Researcher: How does the starting design, a 93-residue minibinder, sit on its target, a minor capsid protein from the Terrabacteria group?

Target sequence: MSGIRPIPKRLLIHSVEYEEYIQDDRWGDSFAPPVTIEFVRMEPATAMNRNTTREEVVAQHVLFIDRVFSKPFVQMKEKSKVTFQGKEYEVHKVNVHYTFGPDPHHYEVELV

Starting design: NNLRLLMDHLLIAIIQKQLADHEKAMDQLVKENASEERVRKVYEEAMAKAFRTIEAFRGLASKEDLAAVSSYVRIVAHDEMEEAIKRIRAQNQ

Modeller: All structures and binding outcomes here are computed predictions, not measurements. Binder helix 3 supplies most of the interface. Its Y72 lies against target I4, R5, P6, I7 and H105, its S71 hydrogen bonds to target H106 and E108, and its acidic residues pair with target R10 and R41. Binder helix 1 gathers L5, D8, H9 and I12 around target F100.

Researcher: What happens with A67I and D79N in helix 3? Binder A67 grazes target H97, while D79 touches target L11 and forms a salt bridge with R41, close to E43.

Modeller: Predicted binding is far weaker, so the starting design stays. The variant has no reliable placement on the target. Added bulk at 67 or the lost charge at 79 could be responsible.

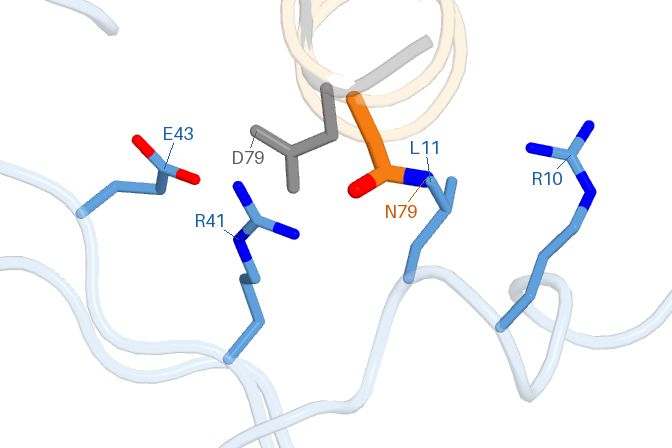
D79N laid onto the earlier pose near target L11, R41 and E43, with the old side chain gray, the new one orange and target residues blue. Each close-up shows one of several predicted models, with close polar atoms joined by dashes; some don't hold up in repeat predictions, and the text doesn't count them.

Researcher: And D65F with E82V, also in helix 3? Binder D65 skims target Y98, T99 and F100, and E82 has no lasting contact.

Modeller: The modelled interface improves, making this the best design so far. Binder F65 rests against target T99 and F100, while V82 only brushes target R41. A nonpolar ring plausibly suits that loop better than a carboxylate, though the two substitutions are not tested separately.

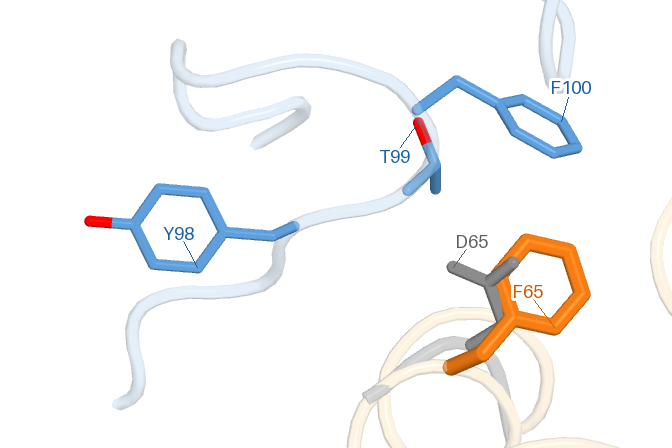
D65F beside target Y98, T99 and F100.

Researcher: What about M47R and R74M? Binder M47, in helix 2, makes no regular contact, and R74 now forms a salt bridge with target E108.

Modeller: This step is expected to hurt badly and is dropped. No dependable pose emerges. Methionine cannot replace the charge pairing with target E108, and the new arginine might also be unwelcome.

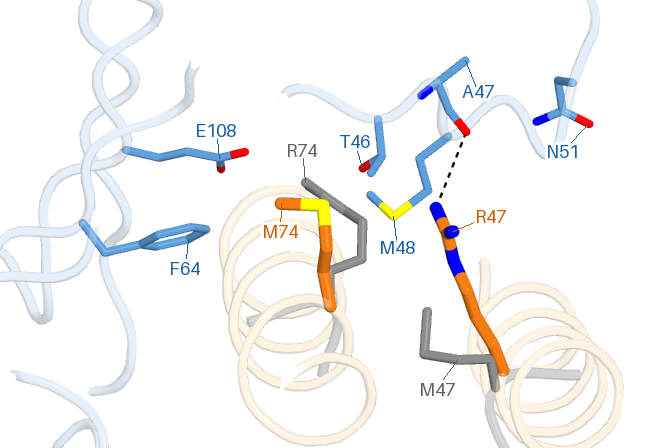
R74M and M47R with target M48, N51 and E108.

Researcher: How do Q16Y and S71L fare? Binder Q16, in helix 1, hydrogen bonds to the backbone of target R5, and S71 to target H97, H106 and E108.

Modeller: The modelled interface deteriorates sharply, and neither is kept. The binder's position becomes uncertain. Leucine probably fits poorly where a small hydroxyl serves a polar cluster, and tyrosine may be unable to reproduce the glutamine's backbone bond.

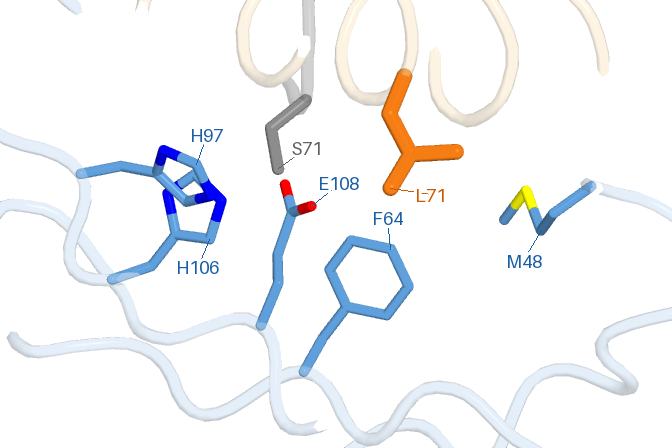
S71L among target H97, H106 and E108.

Researcher: What do E44D and F65W do? Binder E44, in helix 2, just reaches target R50, and F65 lies on target T99 and F100.

Modeller: Predicted binding is much weaker, so both are discarded. There is no trustworthy pose to explain why. Tryptophan may be too large beside that loop, or the shorter acid may fall short of target R50.

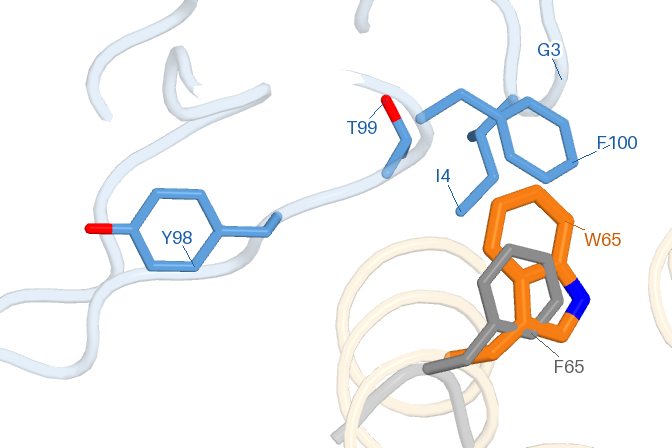
F65W near target I4, T99 and F100.

Researcher: And A68L with Y72W? Binder A68 touches target H97. Binder Y72 nestles among target I4, R5, I7 and H105, hydrogen bonding to the backbone of R5 and P6.

Modeller: The pair is expected to hurt greatly and is set aside. The variant cannot be placed with confidence. Tryptophan lacks tyrosine's hydroxyl and has a different shape, which could disrupt those backbone bonds, but this step alone cannot clear the leucine.

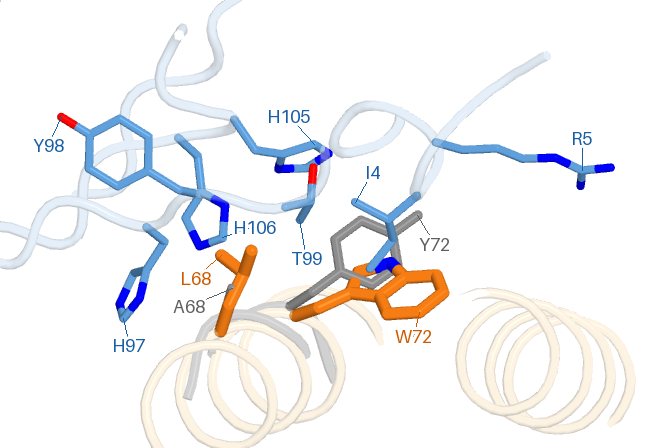
Y72W and A68L laid onto the earlier pose near target I4, R5, H97 and H105.

Researcher: What about H9L, E23S and E83Q? Binder H9 lies against target F100, while E23 and E83 form salt bridges with target R10 and R41, respectively.

Modeller: The modelled interface deteriorates, and the best design so far stands. Binder L9 still meets target F100, but S23 and Q83 hold no contacts, and binder Q16, I75 and H78 lose some packing. Removing partners for the target's arginines is the likeliest cause.

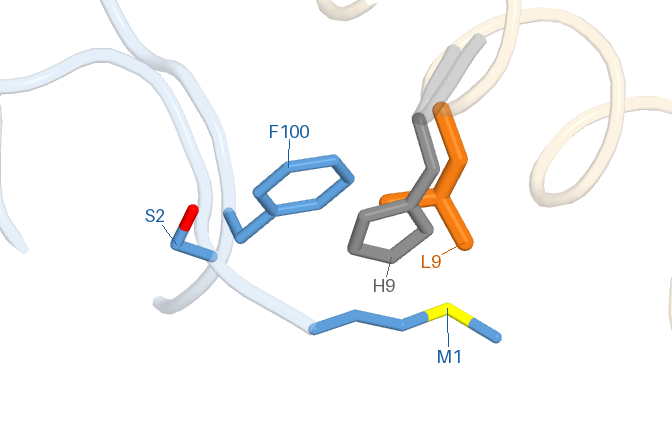
H9L beside target M1, S2 and F100.

Researcher: What comes of M47Y, F65S and H78R? Binder M47 has no stable partner, F65 contacts target T99 and F100, and H78, in helix 3, leans on target A47 and M48.

Modeller: Predicted binding is far stronger, and all three are carried forward. Binder R78 forms a salt bridge with target E43 and lies against P44, while Y47 and S65 make no persistent contact here. Binder V69 and V76 gain packing against target I4 and L11, respectively. The new charge pair may outweigh the lost ring at 65, although its share is not isolated.

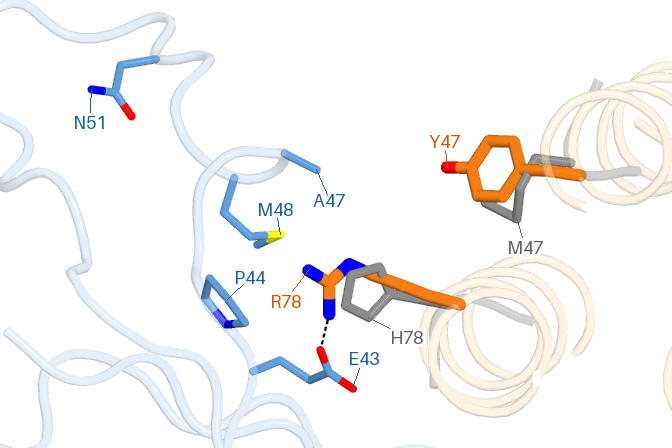
H78R and M47Y with target E43, P44, M48 and N51.

Researcher: And D8P with I12Y in helix 1? Both original residues touch target F100, and I12 also meets target G3 and I4.

Modeller: Predicted binding is about the same, so neither is adopted. Both new residues keep those contacts, and Y12 adds target T99, but binder L5 comes off F100. The gain and loss may cancel.

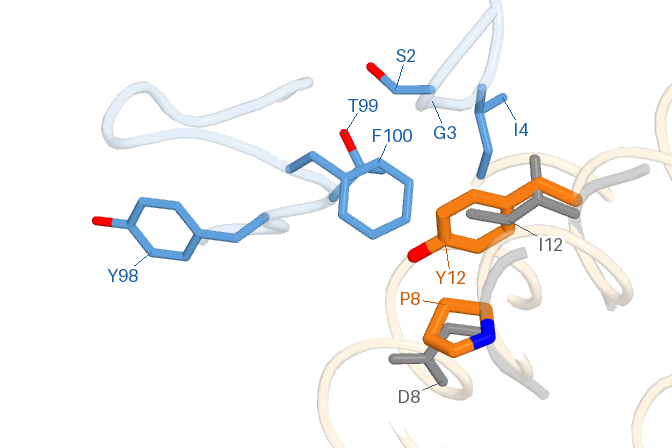
I12Y and D8P near target G3, I4, T99 and F100.

Researcher: How about I12V, E23N and K86R? Binder I12 contacts target G3, I4 and F100, E23 pairs with target R10, and K86 sits near the similarly charged target R41.

Modeller: The modelled interface deteriorates greatly, and the step is rejected. Binder V12 keeps the same neighbours, R86 has no firm contact, and N23 offers target R10 a hydrogen bond in place of a salt bridge. Both steps that remove the acid at 23 lose ground, suggesting that its charge matters, though each includes other substitutions.

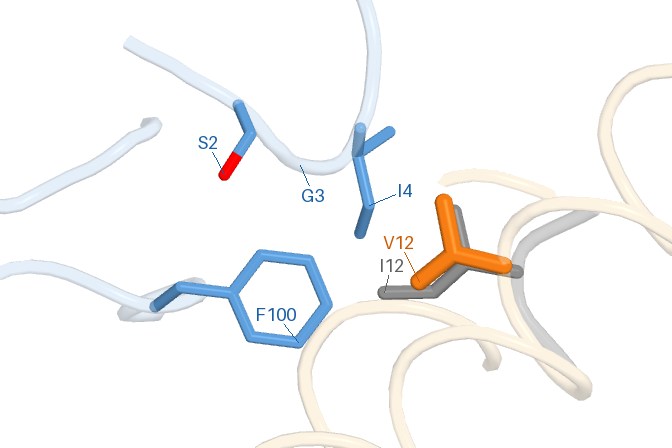
I12V beside target S2, G3, I4 and F100.

Researcher: What follows from L5I, D8S and D79R? Binder L5 and D8 flank target F100, and D79 still pairs with target R41, near E43.

Modeller: Little change is expected, and none is kept. Binder S8 stays on target F100, while I5 hardly reaches it. Binder R79 pairs with target E43 but faces R41, which loses its salt bridge to binder E83. With opposite target charges side by side, either charge at 79 seems to bring both attraction and repulsion.

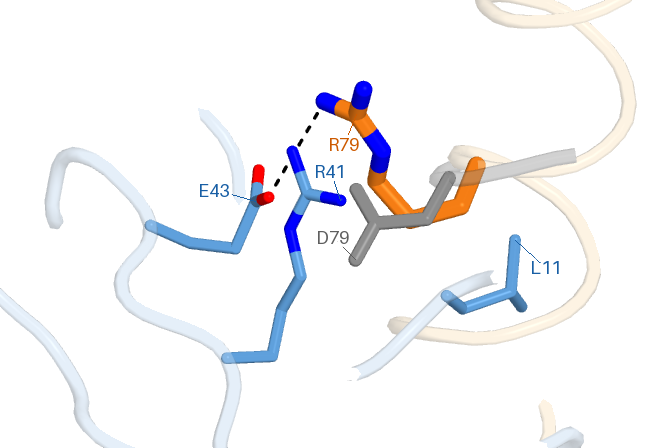
D79R with target L11, R41 and E43.

Researcher: And S65I with D79G? Binder S65 has no settled contact, while D79 lies against target L11 and R41.

Modeller: These are expected to help, and both join the best design so far. Binder I65 restores packing against target T99 and F100. Binder G79 makes only slight contact, while E83 now lies against target R41. Nonpolar coverage of the loop, relief of repulsion from target E43, or both may explain the gain. The acid at 79 appears dispensable, which casts some suspicion on A67I in the first step.

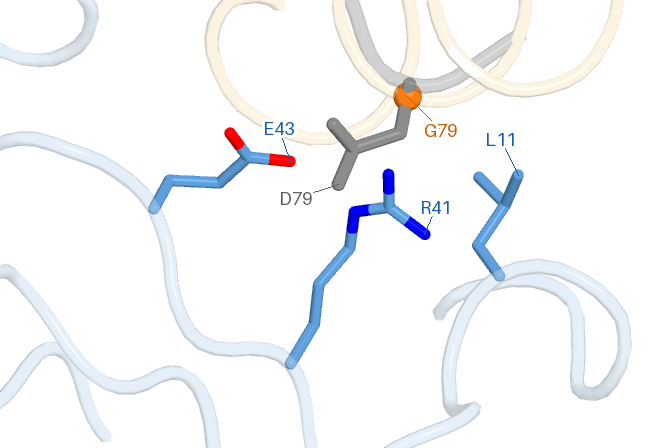
D79G near target L11, R41 and E43.

Researcher: What about F51L and V69I? Binder F51, in helix 2, touches target N51, and V69, in helix 3, touches target I4.

Modeller: The modelled interface is about as good as before, so neither is retained. Binder I69 keeps its contact, while L51 loses touch with target N51. That suggests room for a slightly larger residue at 69 and a modest role for the ring at 51.

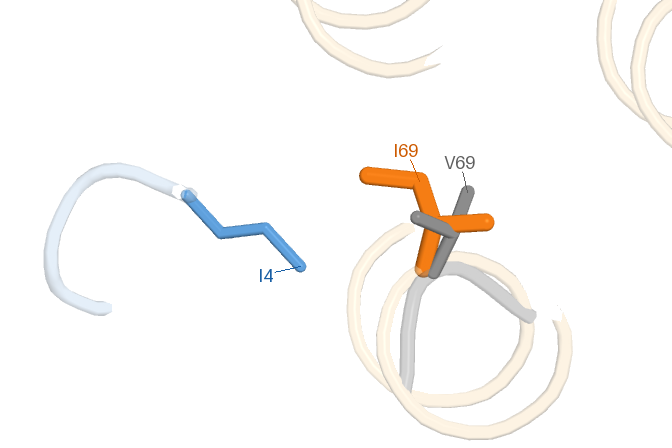
V69I beside target I4.

Researcher: How do D27T, E64Q and A68L fare? Binder D27 has no regular partner, E64 grazes target Y98, and A68 lightly contacts target I4, H97, Y98, T99 and H106.

Modeller: Predicted binding holds roughly level, and the design stays as it is. Binder T27 remains unengaged, Q64 meets target Y98 and bonds to the backbone of T99, and L68 fits against target I4, H97, T99 and H105. The added contacts bring no evident benefit. Since leucine is tolerated here, Y72W looks the likelier cause of the earlier loss, although the surrounding design has changed.

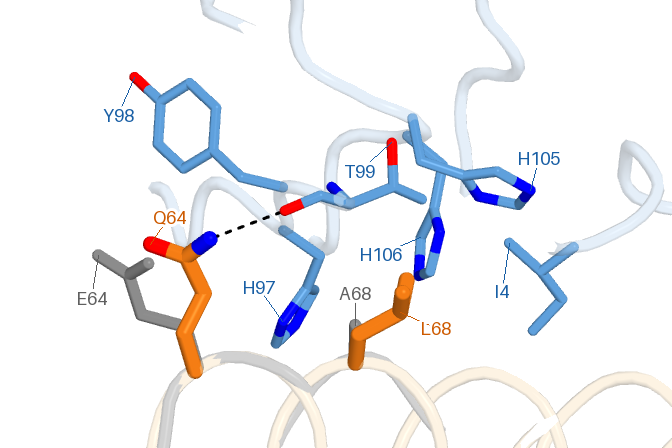
A68L and E64Q among target I4, H97, Y98, T99 and H105.

Researcher: And F51D with R74K? Binder F51 rests on target N51. Binder R74 pairs with target E108 and lies along M48, bonding to its backbone.

Modeller: The expected effect is about neutral, and neither is taken forward. Binder D51 makes no lasting contact. Binder K74 loses the backbone bond but preserves the packing and salt bridge. Set beside the step containing R74M, this suggests that positive charge is the main requirement at 74.

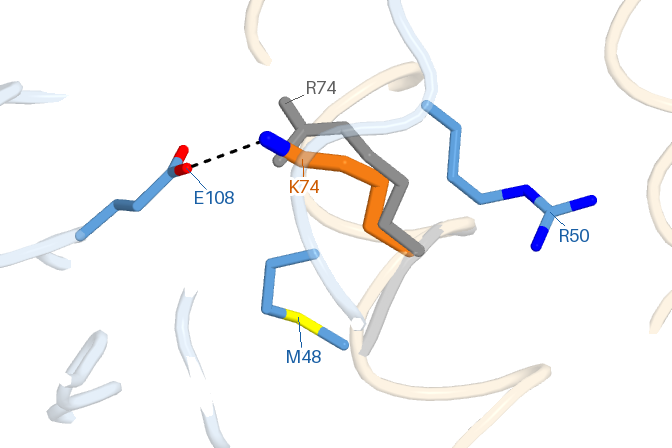
R74K with target M48, R50 and E108.

Researcher: What do I12V and Y47M do? Binder I12 meets target G3, I4 and F100, and Y47 now lies against target R50 and N51, hydrogen bonding to the latter.

Modeller: Predicted binding scarcely moves, so the best design so far remains. Binder V12 keeps its contacts, while M47 loses the tyrosine's. This points away from I12V as the cause of the earlier drop, and toward H78R over M47Y as the source of the large gain.

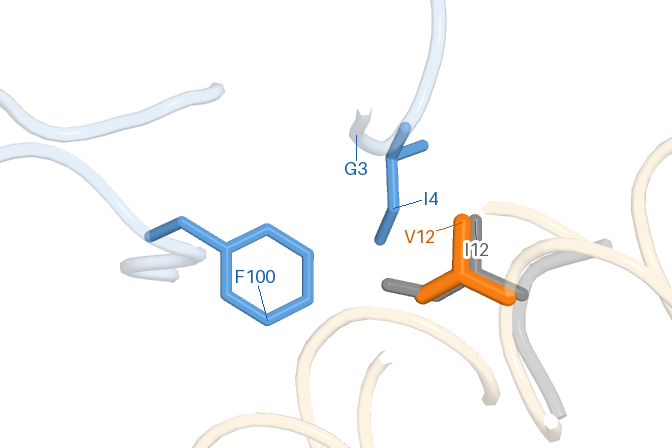
I12V near target G3, I4 and F100.

Researcher: Which design is best overall?

Modeller: It is the one from the S65I and D79G step, which also carries M47Y, H78R and E82V. Its interface is confidently modelled, and its predicted binding is far stronger than the starting design's.

Final design: NNLRLLMDHLLIAIIQKQLADHEKAMDQLVKENASEERVRKVYEEAYAKAFRTIEAFRGLASKEILAAVSSYVRIVARGEMVEAIKRIRAQNQ

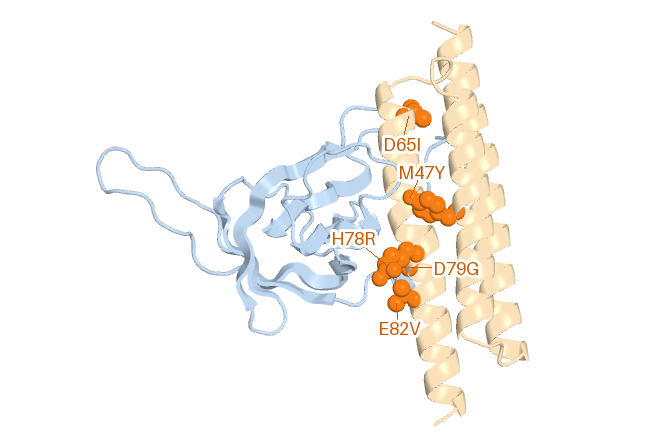
The final complex, with the target pale blue, the binder pale orange and side chains that differ from the start as orange spheres.

Researcher: What does this target want from a binder?

Modeller: The predictions favor a helix 3 with a small hydroxyl at 71 for target H97, H106 and E108, and tyrosine at 72 for the target's I4 to I7 loop. Nonpolar binder I75 and V76 pack alongside, though neither is varied. The predictions also favor complementary charges: positive residues at binder 74 and 78 for target E108 and E43, and acids at 23, 80 and perhaps 83 for target R10 and R41.

Around target F100, moderately sized nonpolar side chains suit binder 12 and 65, while binder 47 and 51 appear more permissive, and 79 needs no charge. The changes to avoid are bulk at 71, tryptophan at 65 or 72, and loss of charge at 23 or 74, with the caution that each is inferred from substitutions made in combination.